Q: The target is an anti-sigma factor antagonist from Nocardiopsaceae: MTSDISIRRENGVAVVTPVGEMDAVTSPALAEALDEVLSEGPEGVVVAFDKVGFCDSRCIGVLVAAFRQARDLGVGLVIAEPQQQVNRLFVIAGIDQVIPIMESVGKAVSSFAEAG

The starting binder is an antibody Fv: VH: EVQLVESGGGLVQPGGSLRLSCAASGFTVSKNIMNWVRQAPGKGLEWVGEIGQVLDNLTTHYAESVKGRFTISRDDSKNSLYLQMNSLKTEDTAVYYCARRVTYLELRRPVNLGFDPWGQGTTVTVSS VL: DIVMTQTPLSLSVTPGQPASISCKSSQSGPEKNLSRQLNWVLQKPGQSPQRLIYEASNRLSGVPDRFSGSGSGTDFTLKISRVEAEDVGVYYCMQQGSTSTFGQGTKLEIK

Here is the predicted structure of the unmutated complex.
């Protein structure tokens, strides 16, 4: 289960890296990983999308729910490095208006560590 | 210039229903987390519930004391928030406020700033 | 459900003297998350509530320096270093997460 979603921690920032297609079958594992890291009280959460080739409405729902949970906790959550085709879907769905999307995981991690 | 104005309060018998309205100006209701809070005569503030913004799939949360009886909704074309109150009880007697949850991002971290603005309130009296 | 417990529920203070209000949350969890959810609100007589403190210790714009908030874990405190006549009203702590929960309120009066 955790082998499908890697989690690393850097200066109190959790970096969650799903791999492959995120759909109704695979998105529950992403939801579990995000809930786990958010429950730890991190300095921030970076969802690294550089290895995600597909994200449907269930995947988007997981990201929105995690962002809402992070907001309620006062914890920042960003998406980093989405592939072009996935980023285009994020823009069409309006995700970019709600969840910050960053071009670099490293910069996302740094931005949270400076706040900490 | 941001403002909330409640209306629809009045006298109703136990078991009855009432619908409160909250009209917003100076900001867009659908892009904000909106709340209802009440205050019984001589008592403290009690949160009633909230409705999320459009992208949040209009998720609602309610206080246990009203769950199943009250429903929060909104009409984006009228920039308005509603509270449908059913199966009213005498303990529901209160001034009802609508309020906007204030949040902003600081260095990509959400900062929650409580409620602002609040409306002036509308009075609901539940008695026989 | 979260319960926010305030003490005292009523406080009568001579002008110029300090006041202190305690608030305890029934919720457990990481300490920084609880502080990031903790607000203080004042309702002056006949008015809608107004914000004072966010994230346990930060004053909102326009709130006088005599107001200060502190706390850790589940225990939080609002202090007024020198009470003035304009400070009368009911003070609430509020924990704002997926639900928002107010304390019972502390009525501040001038004696």
């Amino acid at each position: 289960m955790t082998s499908d979603i890697s989690i690393r921690r850097e200066n109190g920032v959790a970096v969650v890296t799903p791999v492959g297609e995120m759909d109704a079958v695979t998105s529950p594992a992403l939801a579990e990983a995000l809930d786990e890291v958010l429950s730890e009280g991190p300095e921030g959460v970076v969802v690294a999308f550089d290895k995600v080739g597909f994200c449907d409405s269930r995947c988007i729902g997981v990201l929105v729910a995690a962002f809402r949970q992070a907001r309620d906790l006062g914890v920042g959550l960003v998406i980093a490095e989405p592939q072009q085709q996935v980023n285009r879907l994020f823009v069409i769905a309006g995700i970019d208006q709600v969840i910050p999307i960053m071009e670099s995981v490293g910069k996302a991690v740094s931005s949270f560590a400076e706040a900490g | 210039e941001v403002q909330l104005v409640e209306s629809g309060g009045g006298l109703v018998q136990p078991g009855g229903s009432l619908r409160l309205s909250c009209a917003a100006s100076g900001f867009t209701v659908s892009k904000n987390i909106m709340n209802w809070v009440r205050q019984a005569p001589g008592k403290g503030l009690e949160w009633v519930g909230e409705i999320g913004q459009v992208l949040d799939n209009l998720t609602t949360h309610y206080a246990e004391s009203v769950k199943g009886r009250f429903t929060i909704s909104r009409d984006d074309s009228k920039n308005s928030l509603y509270l449908q109150m059913n199966s009213l009880k005498t303990e529901d007697t209160a001034v009802y406020y609508c309020a906007r949850r204030v949040t902003y991002l600081e260095l990509r971290r959400p900062v929650n700033l409580g409620f602002d603005p609040w409306g002036q309130g509308t009075t609901v009296t539940v008695s026989s | 459900d979260i319960v926010m417990t305030q003490t005292p529920l009523s406080l009568s203070v001579t002008p110029g003297q300090p006041a202190s209000i305690s608030c305890k949350s029934s919720q457990s969890g990481p300490e920084k998350n609880l502080s990031r959810q903790l607000n203080w609100v004042l309702q002056k007589p006949g008015q809608s509530p107004q914000r004072l403190i966010y994230e346990a210790s930060n004053r909102l714009s326009g709130v006088p320096d005599r107001f200060s908030g502190s706390g850790s874990g589940t225990d939080f405190t609002l202090k007024i270093s020198r009470v003035e006549a304009e400070d009368v009203g009911v003070y609430y702590c509020m924990q704002q997460g997926s639900t928002s929960t107010f304390g019972q309120g502390t009525k501040l009066e001038i004696k």

Where do they meet?

A: Every structure and outcome here is computed, not measured. With each chain numbered sequentially, heavy-chain CDR-H2 meets target R68, I95 and V98. CDR-H3 covers target R71 and D72 on a helix, the following G74–V75 loop, and a hydrophobic patch of V78, M102 and F112. Light-chain CDR-L1 lies along target D72–G74 and G41–E43.

Q: Heavy-chain L55 rests on target I95 and V98, and light-chain Q37 hydrogen-bonds to the target's D72 backbone. What does heavy-chain L55G + light-chain Q37R do?

A: It ranks far worse than the start, with no reliable pose. Losing leucine's hydrophobic contact is a plausible cause, but the two mutations cannot be separated.

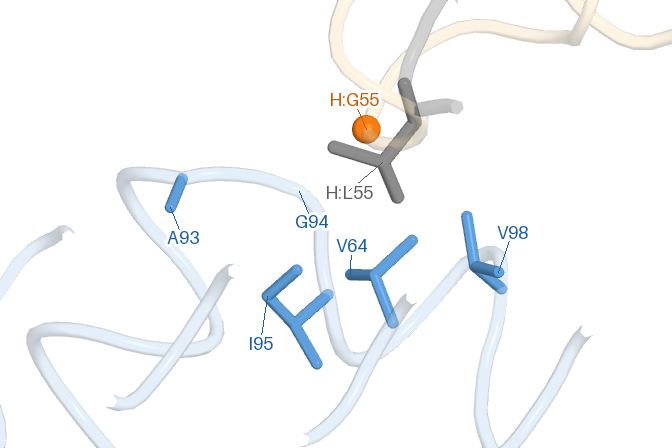
Heavy-chain L55G near target I95 and V98, with the old side chain gray, the new one orange and target residues blue. These views use one predicted model apiece and draw its polar contacts as dashes; the text goes by what most predictions agree on, which may be fewer bonds.

Q: Light-chain G97, in CDR-L3, only grazes target D72. How does G97P fare?

A: The calculation disfavors it and cannot place the antibody with confidence. Proline may restrict a loop shape that glycine allows.

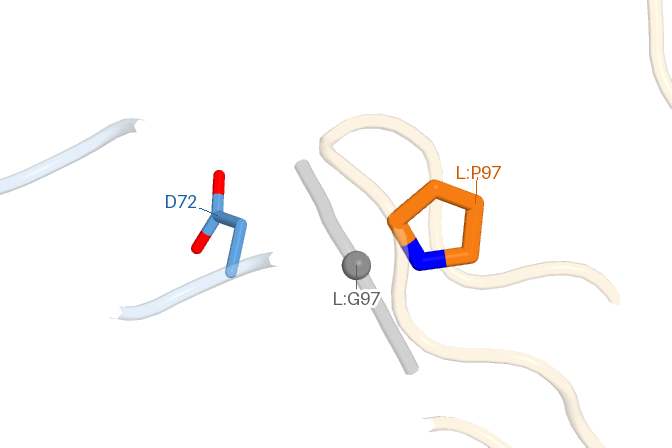
Light-chain G97P beside target D72.

Q: What about heavy-chain L55W alone, replacing the leucine against target I95 and V98?

A: This design ranks far worse, and its binding mode is uncertain. Tryptophan is also hydrophobic, so its bulk or shape is probably the problem.

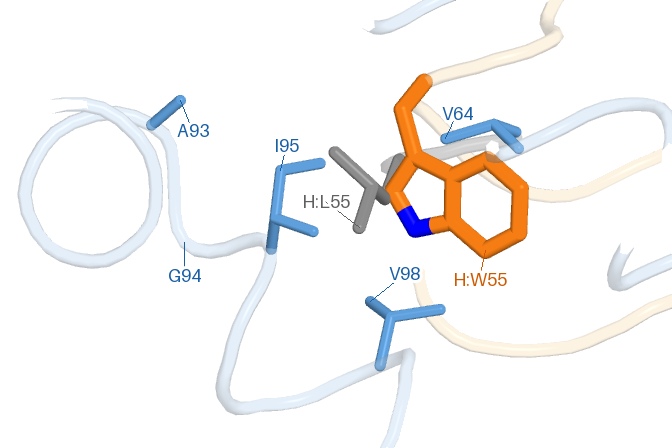
Heavy-chain L55W near target V64, I95 and V98.

Q: Heavy-chain L55V + R109K changes that leucine again, plus an arginine that lies on target G74 and V75 and hydrogen-bonds to the G74 backbone. What happens?

A: It is strongly disfavored, leaving no dependable pose. Valine may lack leucine's reach, though lysine could also cost the backbone bond.

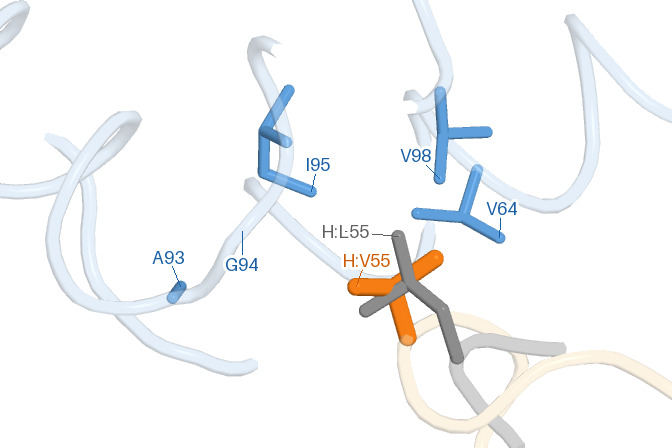
Heavy-chain L55V near target I95 and V98.

Q: Heavy-chain R101 forms a salt bridge with target D72 but sits near the like-charged target R71. How about heavy-chain R101N + light-chain G97E, which also replaces the glycine grazing D72?

A: The pair ranks far worse, so the start remains the running best. No trustworthy pose emerges, but removing a positive partner and adding an acid near target D72 could make the local charge unfavorable.

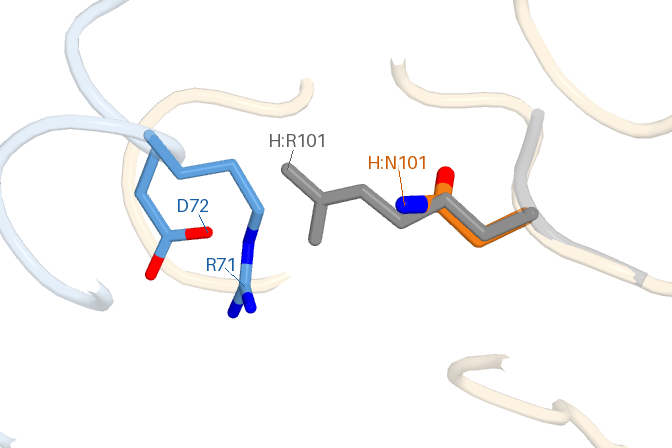
Heavy-chain R101N, laid onto the earlier design's pose, with target R71 and D72.

Q: Heavy-chain G52 has no stable contact, while heavy-chain R108 lies on target V78, M102 and F112. What comes of G52E + R108F?

A: It ranks far better and becomes the running best. Heavy-chain E52 forms salt bridges with target R68 and R71, and heavy-chain Q53 and T59 gain hydrogen bonds to R68. Heavy-chain F108 keeps the arginine's contacts and adds target P100 and S111. An acid between arginines and a nonpolar ring on a hydrophobic patch both make chemical sense, and either may drive the gain.

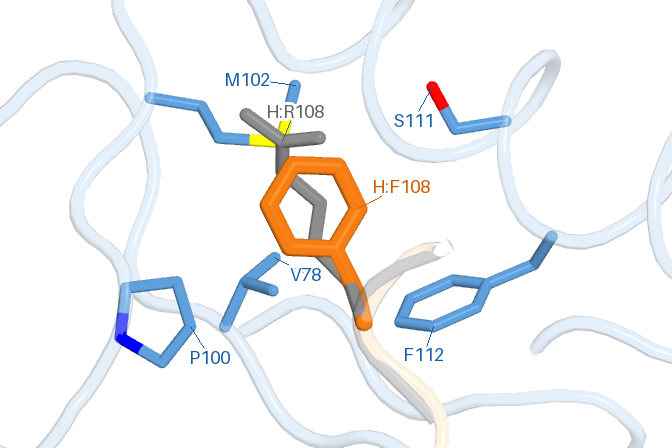
Heavy-chain R108F among target V78, P100, M102, S111 and F112.

Q: Heavy-chain N57, in CDR-H2, makes no lasting contact. How does N57F compare?

A: The calculation favors it, and it carries forward. The ring settles on target I60, G61 and V64, probably covering the nonpolar helix surface that glycine leaves open. Nearby contacts shift too: heavy-chain E50 gains a salt bridge to target R68 and heavy-chain V54 meets target V64 and R68, while heavy-chain Q53 loses its hydrogen bond.

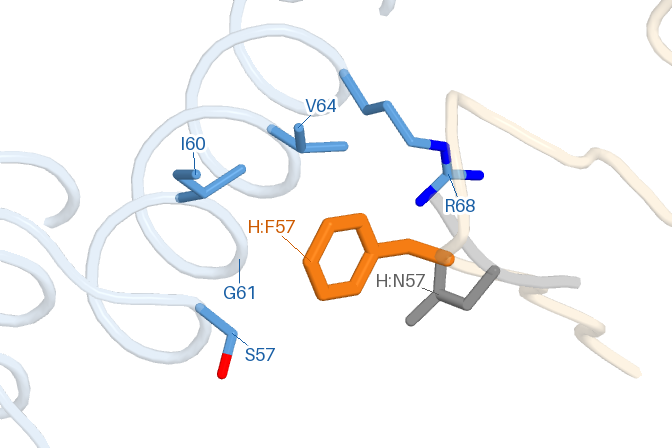
Heavy-chain N57F beside target I60, G61 and V64.

Q: Heavy-chain D56, paired with target R68 at the start, now has no steady partner, and light-chain P30 touches target G41. What about heavy-chain D56F + light-chain P30N?

A: The ranking is about level, so neither is kept. Heavy-chain F56 only brushes target A93, and light-chain N30 holds no contact. Both positions appear peripheral here.

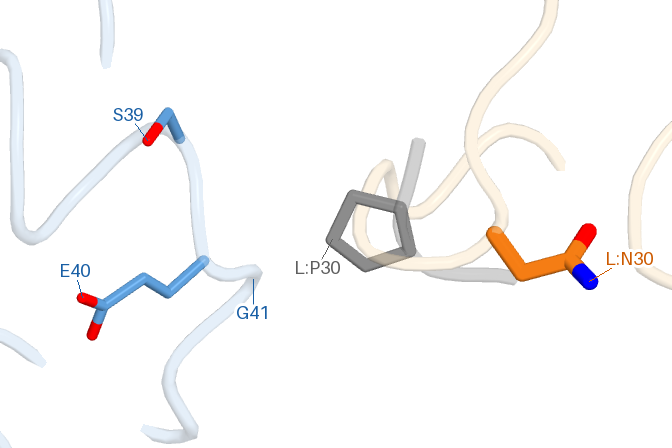
Light-chain P30N near target S39, E40 and G41.

Q: Heavy-chain F108 now covers target V78, P100, M102 and F112, and light-chain Q96 skims target D72. Where does heavy-chain F108L + light-chain Q96V land?

A: It ranks better and is the new running best. Leucine covers the same patch, valine still skims target D72, and light-chain S98 gains a hydrogen bond to that aspartate. Leucine may fit more comfortably, or valine may help position CDR-L3; neither mutation is isolated.

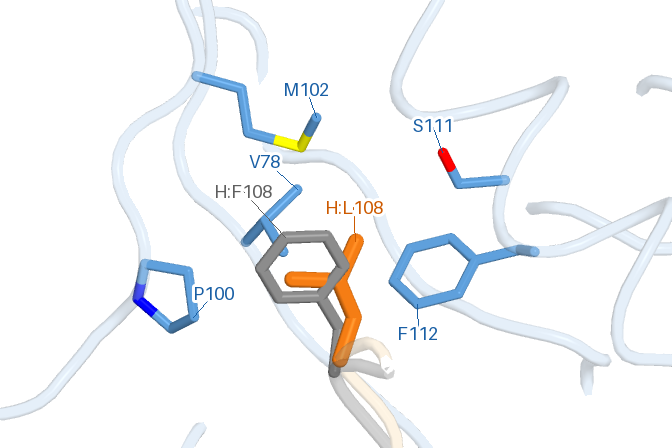
Heavy-chain F108L with target V78, P100, M102 and F112.

Q: In CDR-H3, heavy-chain L105 contacts target P100, and heavy-chain P110 sits against target R71, G74 and V75. What does L105R + P110W do?

A: It makes little difference, and the running best stands. Heavy-chain R105 hardly reaches target P100, while heavy-chain W110 lies on target F67 and R71. Heavy-chain R109 engages target G74 and V75, but heavy-chain L108 loses much of its patch, so gains and losses may cancel.

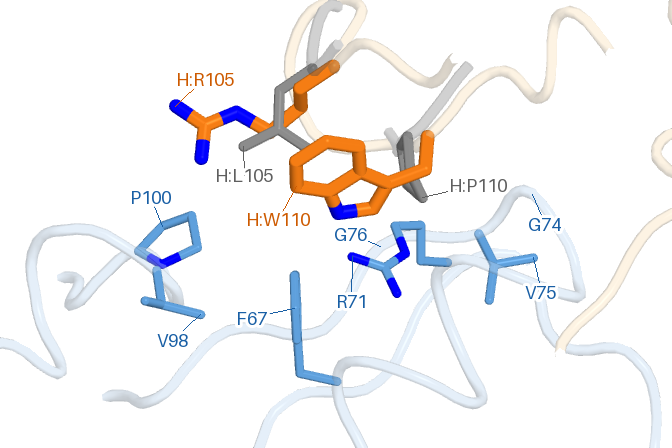
Heavy-chain P110W and L105R near target F67, R71, G74, V75 and P100.

Q: Heavy-chain V54 nestles against target V64, R68 and V98. And V54Y?

A: That is disfavored. Tyrosine keeps those contacts, adds target F67 and hydrogen-bonds to the target's V98 backbone. Target R68 gains a hydrogen bond from heavy-chain T59 but loses its salt bridge with heavy-chain E50. Disturbing that charge pair may cost more than the larger ring adds.

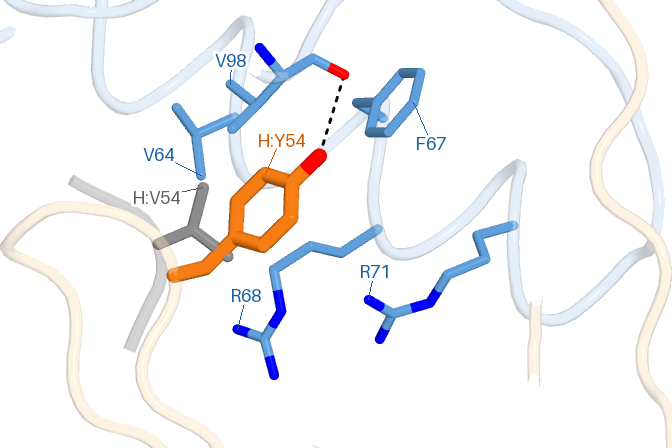
Heavy-chain V54Y among target V64, F67, R68 and V98.

Q: Heavy-chain R109 now only brushes target G74 and G76, and light-chain Q37 leans on target D72. How does heavy-chain R109Q + light-chain Q37F rank?

A: Worse than the running best. The glutamine reaches the target's E43 backbone and F112, and the phenylalanine spreads over target D72, L73 and G74. However, heavy-chain I33 and N112 let go of target R71, and light-chain S98 loses a hydrogen bond to target D72. The ring may crowd this polar region, though either mutation could be responsible.

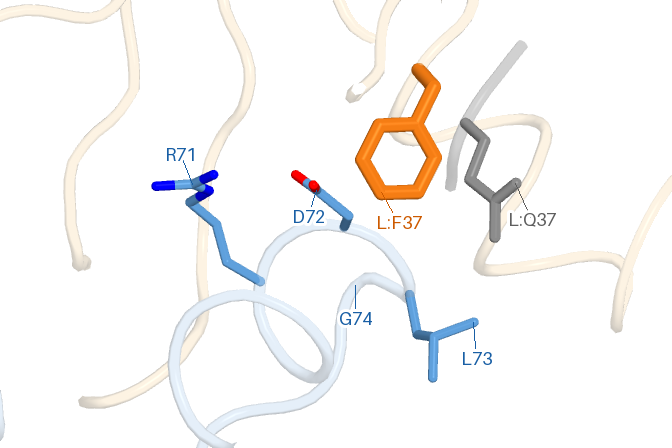
Light-chain Q37F beside target R71, D72, L73 and G74.

Q: Heavy-chain N112 hydrogen-bonds to the backbone of target R71. What follows from N112E?

A: The ranking hardly moves, and the mutation is not kept. Glutamate finds no stable partner, heavy-chain I33 leaves target R71, and heavy-chain L105 picks up target F67. The backbone bond seems dispensable, or its loss is offset.

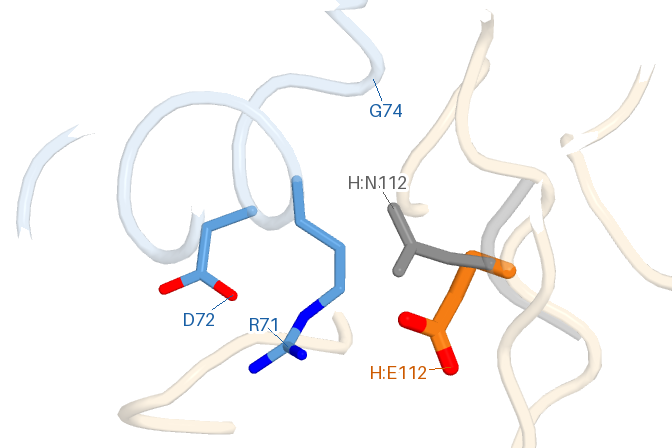
Heavy-chain N112E near target R71, D72 and G74.

Q: Heavy-chain E52 bridges target R68 and R71, and heavy-chain P110 rests on target R71, G74 and V75. What about E52A + P110N?

A: The calculation strongly disfavors it. Alanine scarcely touches target R71, while asparagine keeps contact with target R71 and G74 and bonds to the V75 backbone. The lost salt bridges are the likeliest cause, although replacing proline could also loosen CDR-H3, and light-chain S98 loses a bond to target D72.

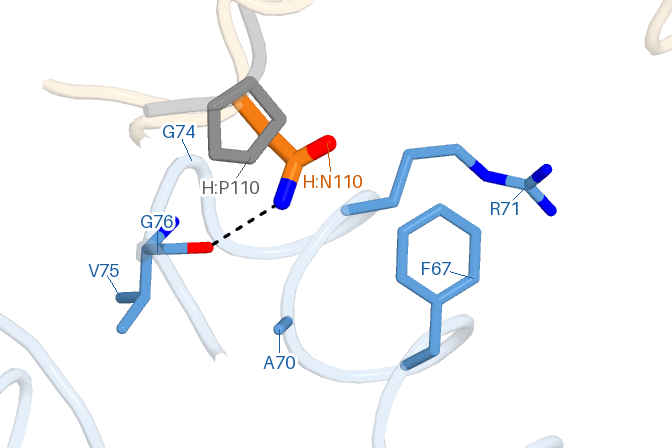
Heavy-chain P110N with target R71, G74 and V75.

Q: Heavy-chain F57 covers target I60, G61 and V64, and light-chain G97 still grazes target D72. How does heavy-chain F57P + light-chain G97D do?

A: It ranks far worse. Proline makes no lasting contact, aspartate only grazes target D72, and heavy-chain E50 and V54 lose their hold on target R68. Losing the ring, distorting CDR-H2 and bringing two acids together could each contribute.

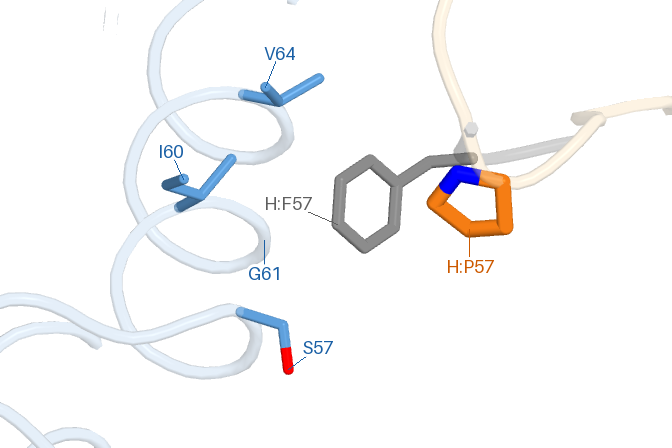
Heavy-chain F57P near target I60, G61 and V64.

Q: Which design is best overall?

A: The one carrying heavy-chain G52E + N57F + R108L and light-chain Q96V. It ranks far better than the start, and its interface is confidently predicted.

Its sequence is: VH: EVQLVESGGGLVQPGGSLRLSCAASGFTVSKNIMNWVRQAPGKGLEWVGEIEQVLDFLTTHYAESVKGRFTISRDDSKNSLYLQMNSLKTEDTAVYYCARRVTYLELLRPVNLGFDPWGQGTTVTVSS VL: DIVMTQTPLSLSVTPGQPASISCKSSQSGPEKNLSRQLNWVLQKPGQSPQRLIYEASNRLSGVPDRFSGSGSGTDFTLKISRVEAEDVGVYYCMQVGSTSTFGQGTKLEIK

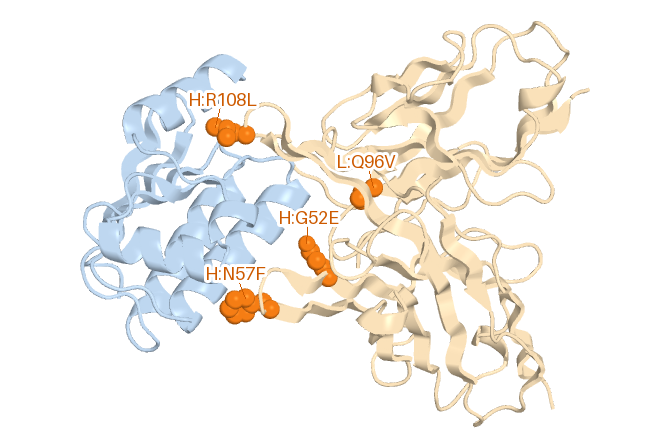
The whole final complex, with the target pale blue, the binder pale orange and side chains that differ from the start as orange spheres.

Q: What does this target want from a binder?

A: The predictions favor matched charges flanked by hydrophobic contacts. Acids at heavy-chain 50 and 52 face target R68, with 52 also reaching target R71, while heavy-chain R101 and light-chain S98 engage target D72. Heavy-chain F57 lays a ring on the target's I60–V64 helix, heavy-chain V54 and L55 supply aliphatic contacts around target V98, and a nonpolar residue such as leucine at heavy-chain 108 covers target V78, P100, M102 and F112.

They disfavor large aromatics at heavy-chain 54 and 55, and proline at light-chain 97. Evidence from paired mutations also argues against shrinking heavy-chain L55, removing heavy-chain E52, F57 or R101, and placing a light-chain acid beside target D72. Added contacts do not appear to help when they displace the existing ones around target R68, R71 and D72.